# Substitutions in a minibinder against Campylobacter Cas1

The target was the type II CRISPR-associated endonuclease Cas1 from Campylobacter.

Target sequence: MFDESFRTILFVNPARLSLKNSNLFVQRDGFDDVSLPLNDIAYIILESPCITLSSALLSKLASSKTILLTCDDSHIINGIFNPYLTHFEVNKIIKLQVSQGDAQKSILWQRIIKSKISNQAKFISLFDDKISENLMILQKRVKLSDSQNCEANAAAIYFKALFGKDFTRDDLCFINSALNYVYSIIRACLVRDIVSSGLLPNFGLWHDSVYNQFNLADDLMEPFRIYADRLIYSMMNDSKDIFLDTRDKQIMIGILDTKVMMGNKSFTLAMASRVCVQSYKHAILSGENSLDLPEFV

Starting binder sequence: MERIVVRNDEDIVRAFRAIRRLAEQGEITVEVREGDRLILIVRSPLETVEIILDPGVDPVDFYSMARYAQRLQREQRRQ

Structure prediction before any mutation:
């Protein structure tokens, strides 16, 4: 099944992808062939393991703005196709990113975690004022050196309030499958904006696994998770299966168009990601300790 | 019968508060109508609230209200 959105294309079923007249040419058994201008496509997500691509298409993608993403067996974004040569300005930005001081990293991380918990509290306030107040107490207690304890405590309270007393993030259920899927889409959006801004997605503020190529994206994603949580809350019912069907995935990719407030301005999540990443780049270039982060309302 | 037309974030908050208020009044019934407009009808022993989603508002908020009302209804029946 193929989503014909010109901004993001999700391939969940087998397909053969090639280049025809500078367009993405898509052939799928049982469906009419499709030709789409690459200039109209922001993202191509290869969720199906049964996708073939021509070398001509890959060569064209290396010189285009279109981002090609791959998924692992759990349907989590695990790869991005980047051109071999880097922009010269990228070298300057990377030097600043690598040399970023621990003090600024700690301050920016504290802001991110306070924003995450504030968004959780705001969403929960629709359901339960007392739980929302408890989350805000934790939010106010976030310290530069102790933000993980507050985050973990907040997450435990928050998820039980939202999805029920017996819910855990380790459960094999629709909610967790769906959350992981939507989180991977948001992560991919942030990775695109990080790379296009001349930043490396693997040099994070707090997440520092030498094996994780997306440490910075995982850090910046935290205040955005609330929009995924809200979407999945709206989709859940007793009949949902642990396995996500194509209709569910098509709804979930729509997360990129959801409304996000940053300051007093409204953006799509895709644009909010860009604004957030640009503010991080500015913090590195200027040494200022500020970020533009989503504010849930 | 109270009617809430949901056009913005303030209306969303009002709708959630109304659902909670009705559930506090006693056992509720919940009806979802998916026609030209999305309509959520919540009835308590004391009053009825009709929540109507304006076309310009994200349907996610409407279905969140519906899930919340249905959850409250289920919790009442367990007690």
């Amino acid at each position: 099944m193929f989503d014909e959105s010109f901004r993001t294309i999700l391939f969940v079923n087998p397909a053969r992808l090639s280049l025809k007249n500078s367009n993405l040419f898509v052939q799928r058994d049982g469906f009419d062939d499709v030709s789409l201008p690459l200039n109209d496509i922001a993202y191509i997500i290869l969720e199906s393991p049964c996708i073939t691509l021509s070398s001509a298409l890959l060569s064209k993608l290396a010189s285009s703005k279109t981002i090609l993403l791959t998924c692992d067996d759990s349907h989590i974004i695990n790869g991005i196709f980047n051109p071999y040569l880097t922009h010269f300005e990228v070298n300057k930005i990377i030097k600043l990113q690598v040399s970023q001081g621990d003090a600024q990293k700690s301050i920016l991380w504290q802001r991110i975690i306070k924003s995450k918990i504030s968004n959780q509290a705001k969403f929960i306030s629709l359901f339960d004022d007392k739980i929302s107040e408890n989350l805000m107490i934790l939010q106010k207690r976030v310290k530069l050196s102790d933000s993980q304890n507050c985050e973990a405590n907040a997450a435990a309270i928050y998820f039980k309030a939202l999805f029920g007393k017996d819910f855990t993030r380790d459960d094999l259920c629709f909610i967790n499958s769906a959350l992981n899927y939507v989180y991977s889409i948001i992560r991919a959006c942030l990775v695109r904006d990080i790379v296009s801004s001349g930043l490396l997605p693997n040099f994070g503020l707090w997440h520092d696994s030498v094996y994780n190529q997306f440490n910075l994206a995982d850090d910046l994603m935290e205040p955005f998770r609330i929009y995924a949580d809200r979407l999945i809350y709206s989709m859940m019912n007793d009949s949902k299966d642990i396995f996500l069907d194509t209709r569910d995935k098509q709804i979930m990719i729509g997360i990129l168009d959801t409304k996000v407030m940053m300051g007093n301005k409204s953006f799509t999540l895709a644009m909010a990601s860009r604004v957030c990443v640009q503010s991080y780049k500015h913090a590195i270039l200027s040494g200022e300790n500020s970020l533009d982060l989503p504010e849930f309302v | 019968m109270e009617r809430i037309v949901v056009r913005n974030d303030e209306d969303i908050v009002r709708a959630f508060r109304a659902i909670r208020r009705l559930a506090e009044q006693g056992e509720i019934t919940v009806e979802v109508r998916e026609g030209d407009r999305l309509i959520l009808i919540v009835r308590s022993p004391l009053e009825t609230v009709e929540i109507i989603l304006d076309p310009g508002v994200d349907p996610v908020d409407f279905y969140s209200m519906a899930r919340y009302a249905q959850r409250l209804q289920r919790e009442q029946r367990r007690q």

All structures and binding effects were computed with a model rather than measured.

## Asp61Asn

Asp61, on the binder's second helix, formed a salt bridge with target Arg230. Applied to the starting design, Asp61Asn strongly favored predicted binding, and this variant became the template for further substitutions. Asn61 only grazed Arg230, so the contacts did not explain the gain.

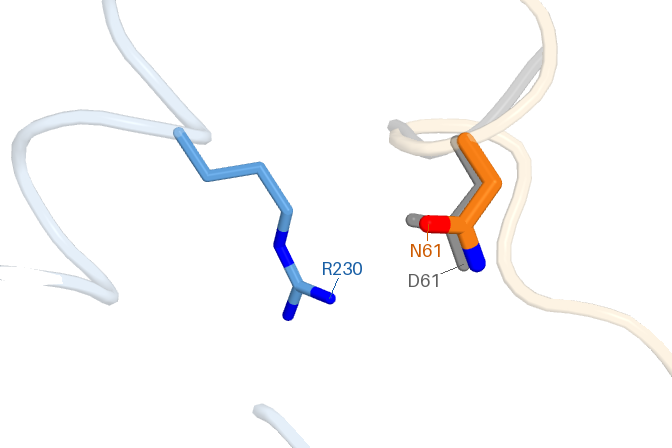
Asp61Asn beside target Arg230, with the old side chain gray, the new one orange and the target residue blue. Throughout, dashed lines are the polar contacts of just the one model drawn; a bond that most other predictions lack is treated as absent in the text.

## Arg67Lys

Arg67, on the same helix, lay against target Tyr233 and Ser234 and hydrogen-bonded to the backbone of Ser234 and Met236. The Arg67Lys variant was predicted to bind about as strongly as the template and was not kept. Lysine preserved the packing and the Met236 bond, apparently enough to stand in for arginine. Elsewhere, binder Asp9 gained a salt bridge with target Lys259.

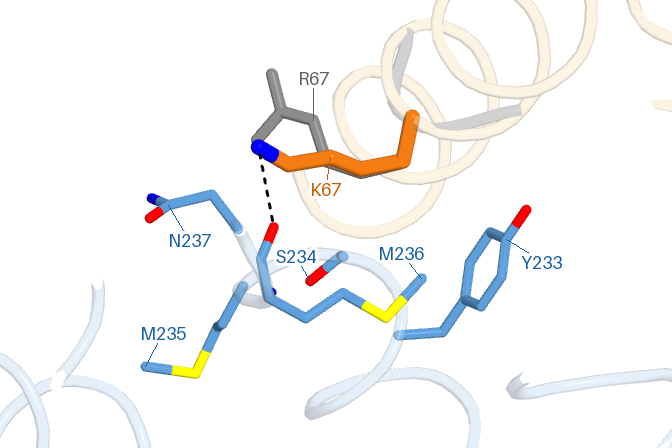
Arg67Lys with target Tyr233, Ser234 and Met236.

## Arg20Ile

Arg20, on the binder's first helix, formed a salt bridge with target Asp129 and hydrogen bonds to the backbone of Leu126 and Phe127. The model reported greatly impaired binding for Arg20Ile, and the template stood. No reliable pose emerged, plausibly because isoleucine's side chain offers neither charge nor hydrogen-bond donors.

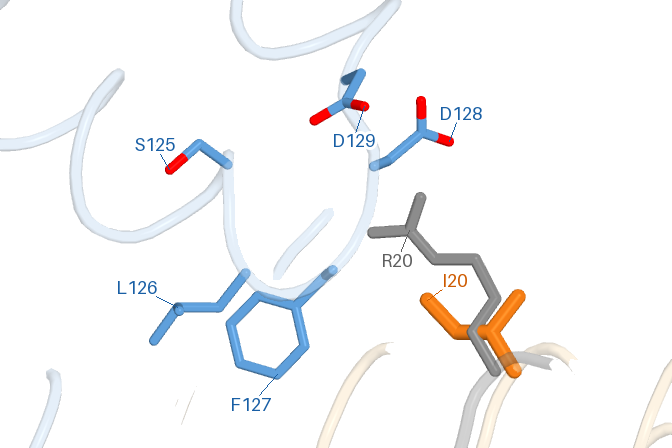
Arg20Ile with target Leu126, Phe127 and Asp129.

## Asp9Glu

Asp9, on the binder's first helix, rested against target Val297. Applied to the template, Asp9Glu favored predicted binding and was carried forward. Glu9 still touched Val297, while binder Ile12 gained contact with target Leu126. Glutamate generally suits helices better than aspartate, so the helix may have settled more favorably.

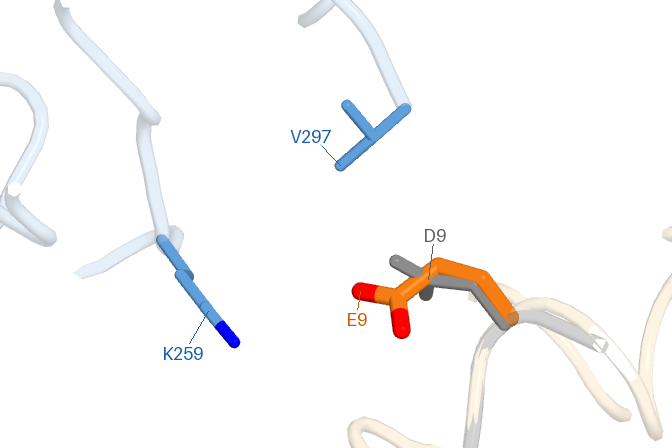
Asp9Glu with target Lys259 and Val297.

## Arg20Glu

Arg20Glu reversed the charge of the binder residue that engaged target Asp129 and the nearby backbone. This variant was expected to bind far less strongly and was dropped. The model could not place it with confidence, and repulsion from Asp129 may have compounded the loss of arginine's bonds.

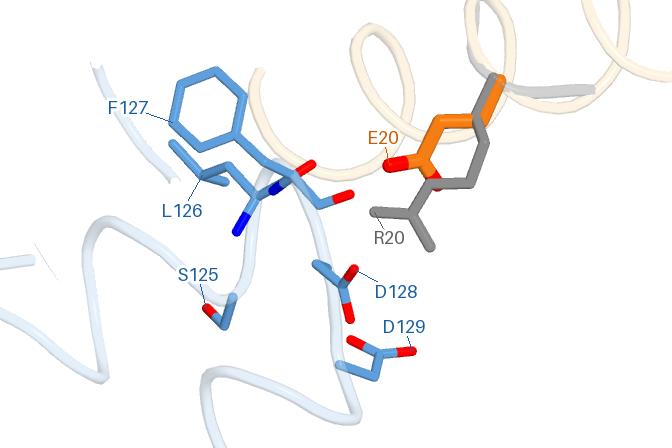
Arg20Glu laid onto the earlier design's pose, with target Leu126, Phe127 and Asp129.

## Arg71Asn

Arg71, on the binder's second helix, hydrogen-bonded to the backbone of target Ala161 and Leu162. Model output for Arg71Asn indicated essentially unaltered binding, so arginine stayed. Asn71 bonded to target Tyr233 instead, and binder Arg74 gained a salt bridge with target Asp238, perhaps offsetting the loss.

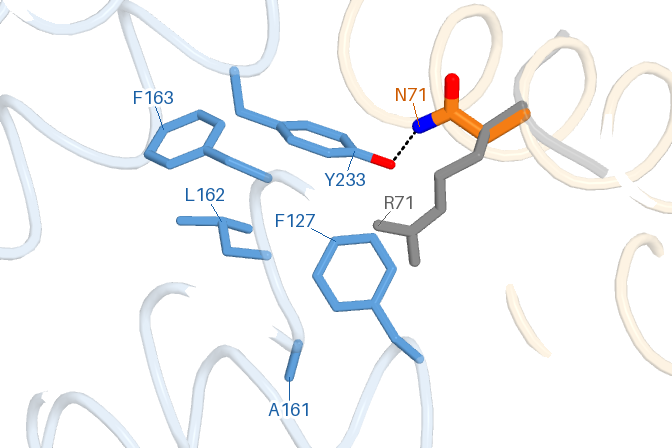
Arg71Asn with target Ala161, Leu162 and Tyr233.

## Tyr68Trp

Tyr68, on the binder's second helix, leaned against target Phe127. Tyr68Trp was roughly binding-neutral in the model and was not adopted. The larger ring kept Phe127 and also reached target Tyr233, a reminder that extra contact need not improve a prediction.

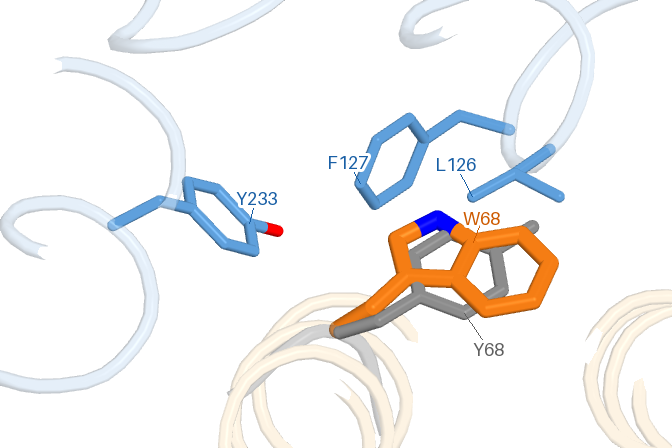
Tyr68Trp with target Leu126, Phe127 and Tyr233.

## Arg20Tyr

Arg20Tyr put an aromatic ring where the binder had bonded to target Asp129 and the backbone of Leu126 and Phe127. The variant was predicted to bind much less strongly and was discarded. Tyr20 made no consistent target contact, suggesting that a long side chain with a hydroxyl could not replace arginine's charged tip.

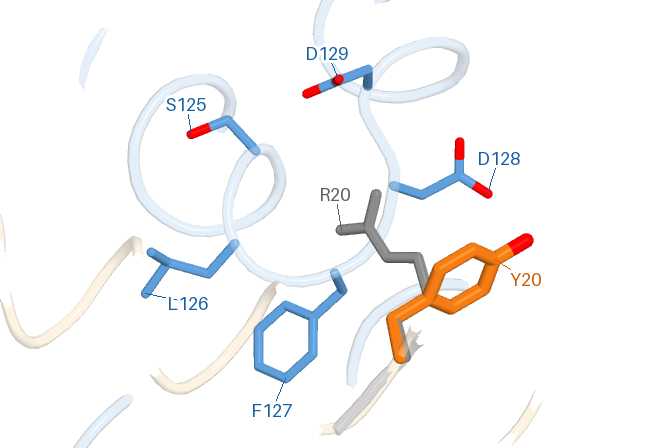
Arg20Tyr with target Leu126, Phe127 and Asp129.

## Glu9Ser

Glu9Ser shortened and neutralized the binder side chain lying against target Val297. Computed binding was about the same, and the template kept glutamate. Ser9 hardly reached Val297, so the earlier gain may have owed more to removing aspartate than to glutamate's length or charge.

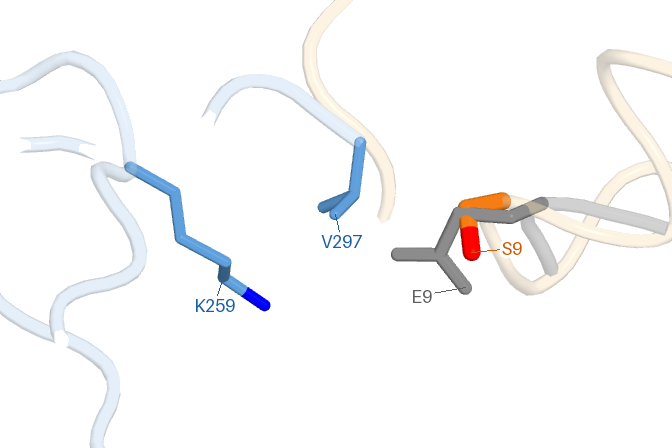
Glu9Ser with target Lys259 and Val297.

## Val60Ile

Val60, on the binder's second helix, nestled against Arg230 and Leu231 on a target helix. Applied to the template, Val60Ile disfavored predicted binding and was set aside. Isoleucine touched the same residues, and binder Arg74 gained a salt bridge with target Asp238. The contacts gave no clear cause, though the added bulk may have fitted poorly.

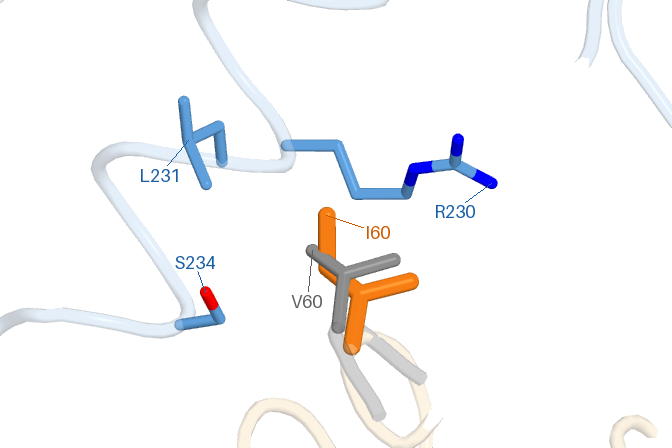
Val60Ile with target Arg230, Leu231 and Ser234.

## Arg20Gln

Arg20Gln placed a neutral amide at the binder position that held target Asp129 and the adjacent backbone. Predicted binding was far weaker, and arginine remained. Gln20 merely brushed target Phe127, although binder Arg17 gained a hydrogen bond to the backbone of target Leu126. Glutamine can donate hydrogen bonds, so arginine's charge and reach were probably what it lacked.

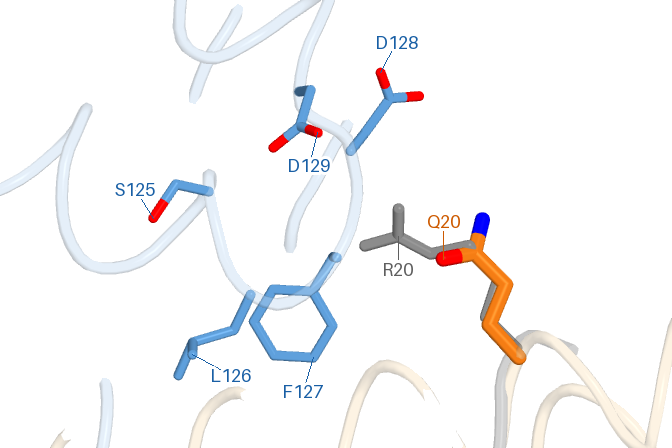
Arg20Gln with target Leu126, Phe127 and Asp129.

## Arg71Tyr

Arg71Tyr replaced the binder's link to the backbone of target Ala161 and Leu162. The model indicated impaired binding, and the substitution was dropped. Tyr71 found no stable partner. Binder Arg20 and Arg67 lost their backbone bonds to target Phe127 and Ser234 respectively, though Arg67 gained contact with target Asn237. Unlike asparagine, tyrosine seemingly offered no compensating bond.

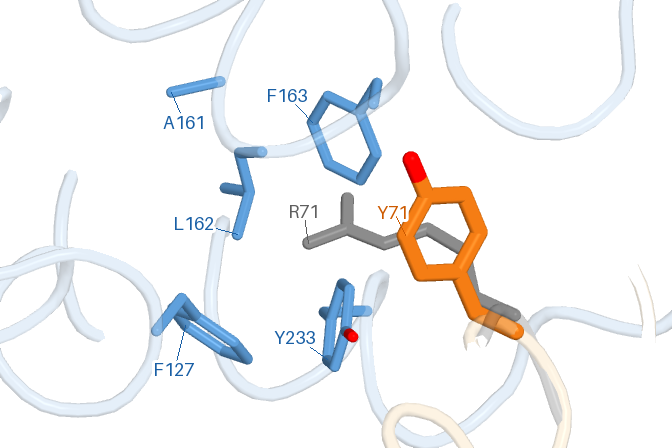
Arg71Tyr with target Ala161, Leu162 and Tyr233.

## Val60Tyr

Val60Tyr introduced a ring where the binder's valine met target Arg230 and Leu231. It strongly disfavored modelled binding and was not retained. The pose was uncertain, but together with the milder loss for isoleucine, the result suggested limited room here.

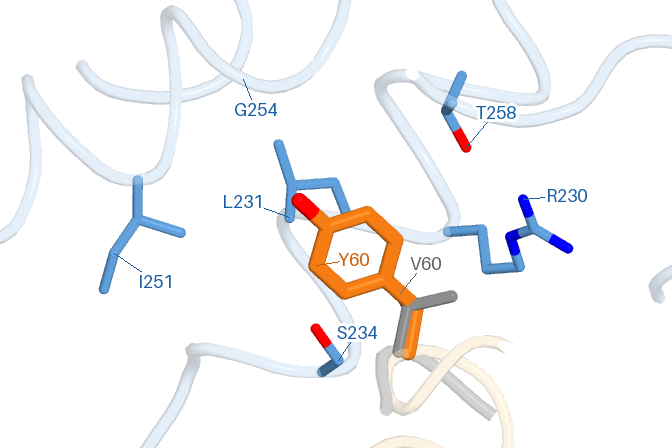
Val60Tyr with target Arg230, Leu231, Ile251 and Thr258.

## Ile12Tyr

Ile12, on the binder's first helix, made hydrophobic contact with target Leu126. The Ile12Tyr variant was expected to bind much less strongly, so the template stood. Tyr12 still touched Leu126, but binder Ser64 lost contact with target Tyr233. The bulkier ring may have nudged the second helix away from the target.

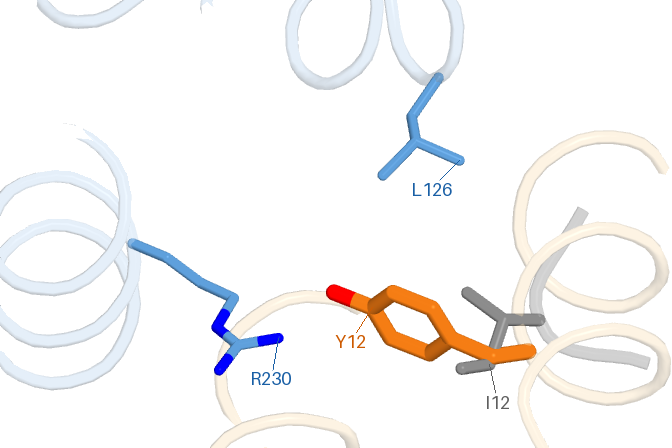
Ile12Tyr with target Leu126 and Arg230.

## Phe16Asn

Phe16, on the binder's first helix, covered target Leu126 and Phe127. Model output for Phe16Asn showed severely impaired binding, and phenylalanine stayed. Asn16 touched Phe127 and hydrogen-bonded to the Leu126 backbone, while binder Arg20 lost its own bond there and its salt bridge with target Asp129. Binder Glu9 traded target Val297 for a salt bridge with Lys122, and binder Val13 met target Leu126. The ring probably both buried this hydrophobic patch and helped position Arg20.

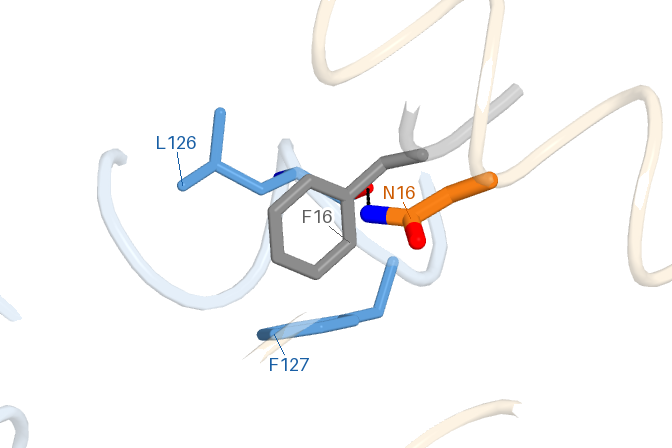
Phe16Asn with target Leu126 and Phe127.

## Tyr68Phe

Tyr68Phe removed the hydroxyl from the binder ring that touched target Phe127. Applied to the template, it favored predicted binding and was carried forward. Phe68 kept that contact, while binder Arg20 now lay against Phe127 instead of bonding to its backbone. A wholly nonpolar ring may have suited this patch better than tyrosine or tryptophan, which each carry a polar group.

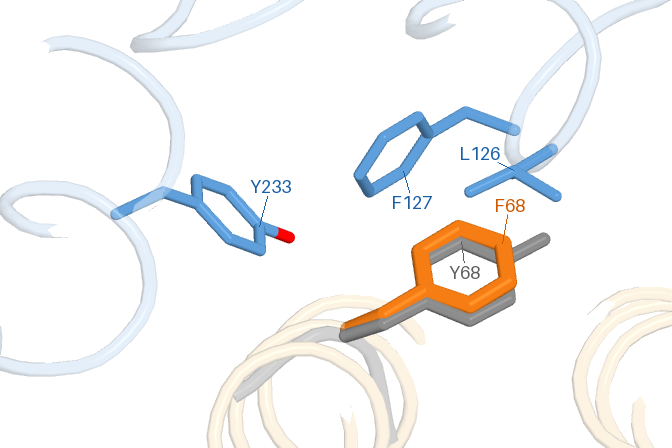
Tyr68Phe with target Leu126, Phe127 and Tyr233.

## Asp9Glu, Asp61Asn and Tyr68Phe together

The best design combined these substitutions. Its interface was modelled with confidence, and its predicted binding was far better than that of the starting design.

Final binder sequence: MERIVVRNEEDIVRAFRAIRRLAEQGEITVEVREGDRLILIVRSPLETVEIILDPGVDPVNFYSMARFAQRLQREQRRQ

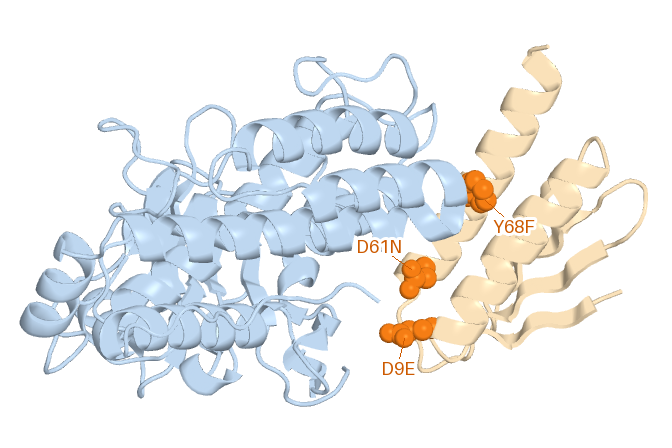
The final complex, with the target pale blue, the binder pale orange and the side chains that differ from the start as orange spheres.

The predictions favored hydrophobic cover for target Leu126 and Phe127, supplied by binder Ile12, Phe16 and Phe68, with Arg20 alongside to pair with target Asp129. Along the target stretch from Arg230 to Met236, they favored a compact valine at binder position 60 and neutral asparagine over aspartate at 61. Binder Tyr63 and Ser64 added contacts there but were never varied, while position 67 accepted either arginine or lysine. Binder position 71 did best with arginine or asparagine, each finding a hydrogen-bond partner, and position 9 with glutamate or serine.

The changes to avoid, according to the model, were replacing binder Arg20, putting a small polar residue at 16, adding bulk at 12 or 60, and placing tyrosine at 71.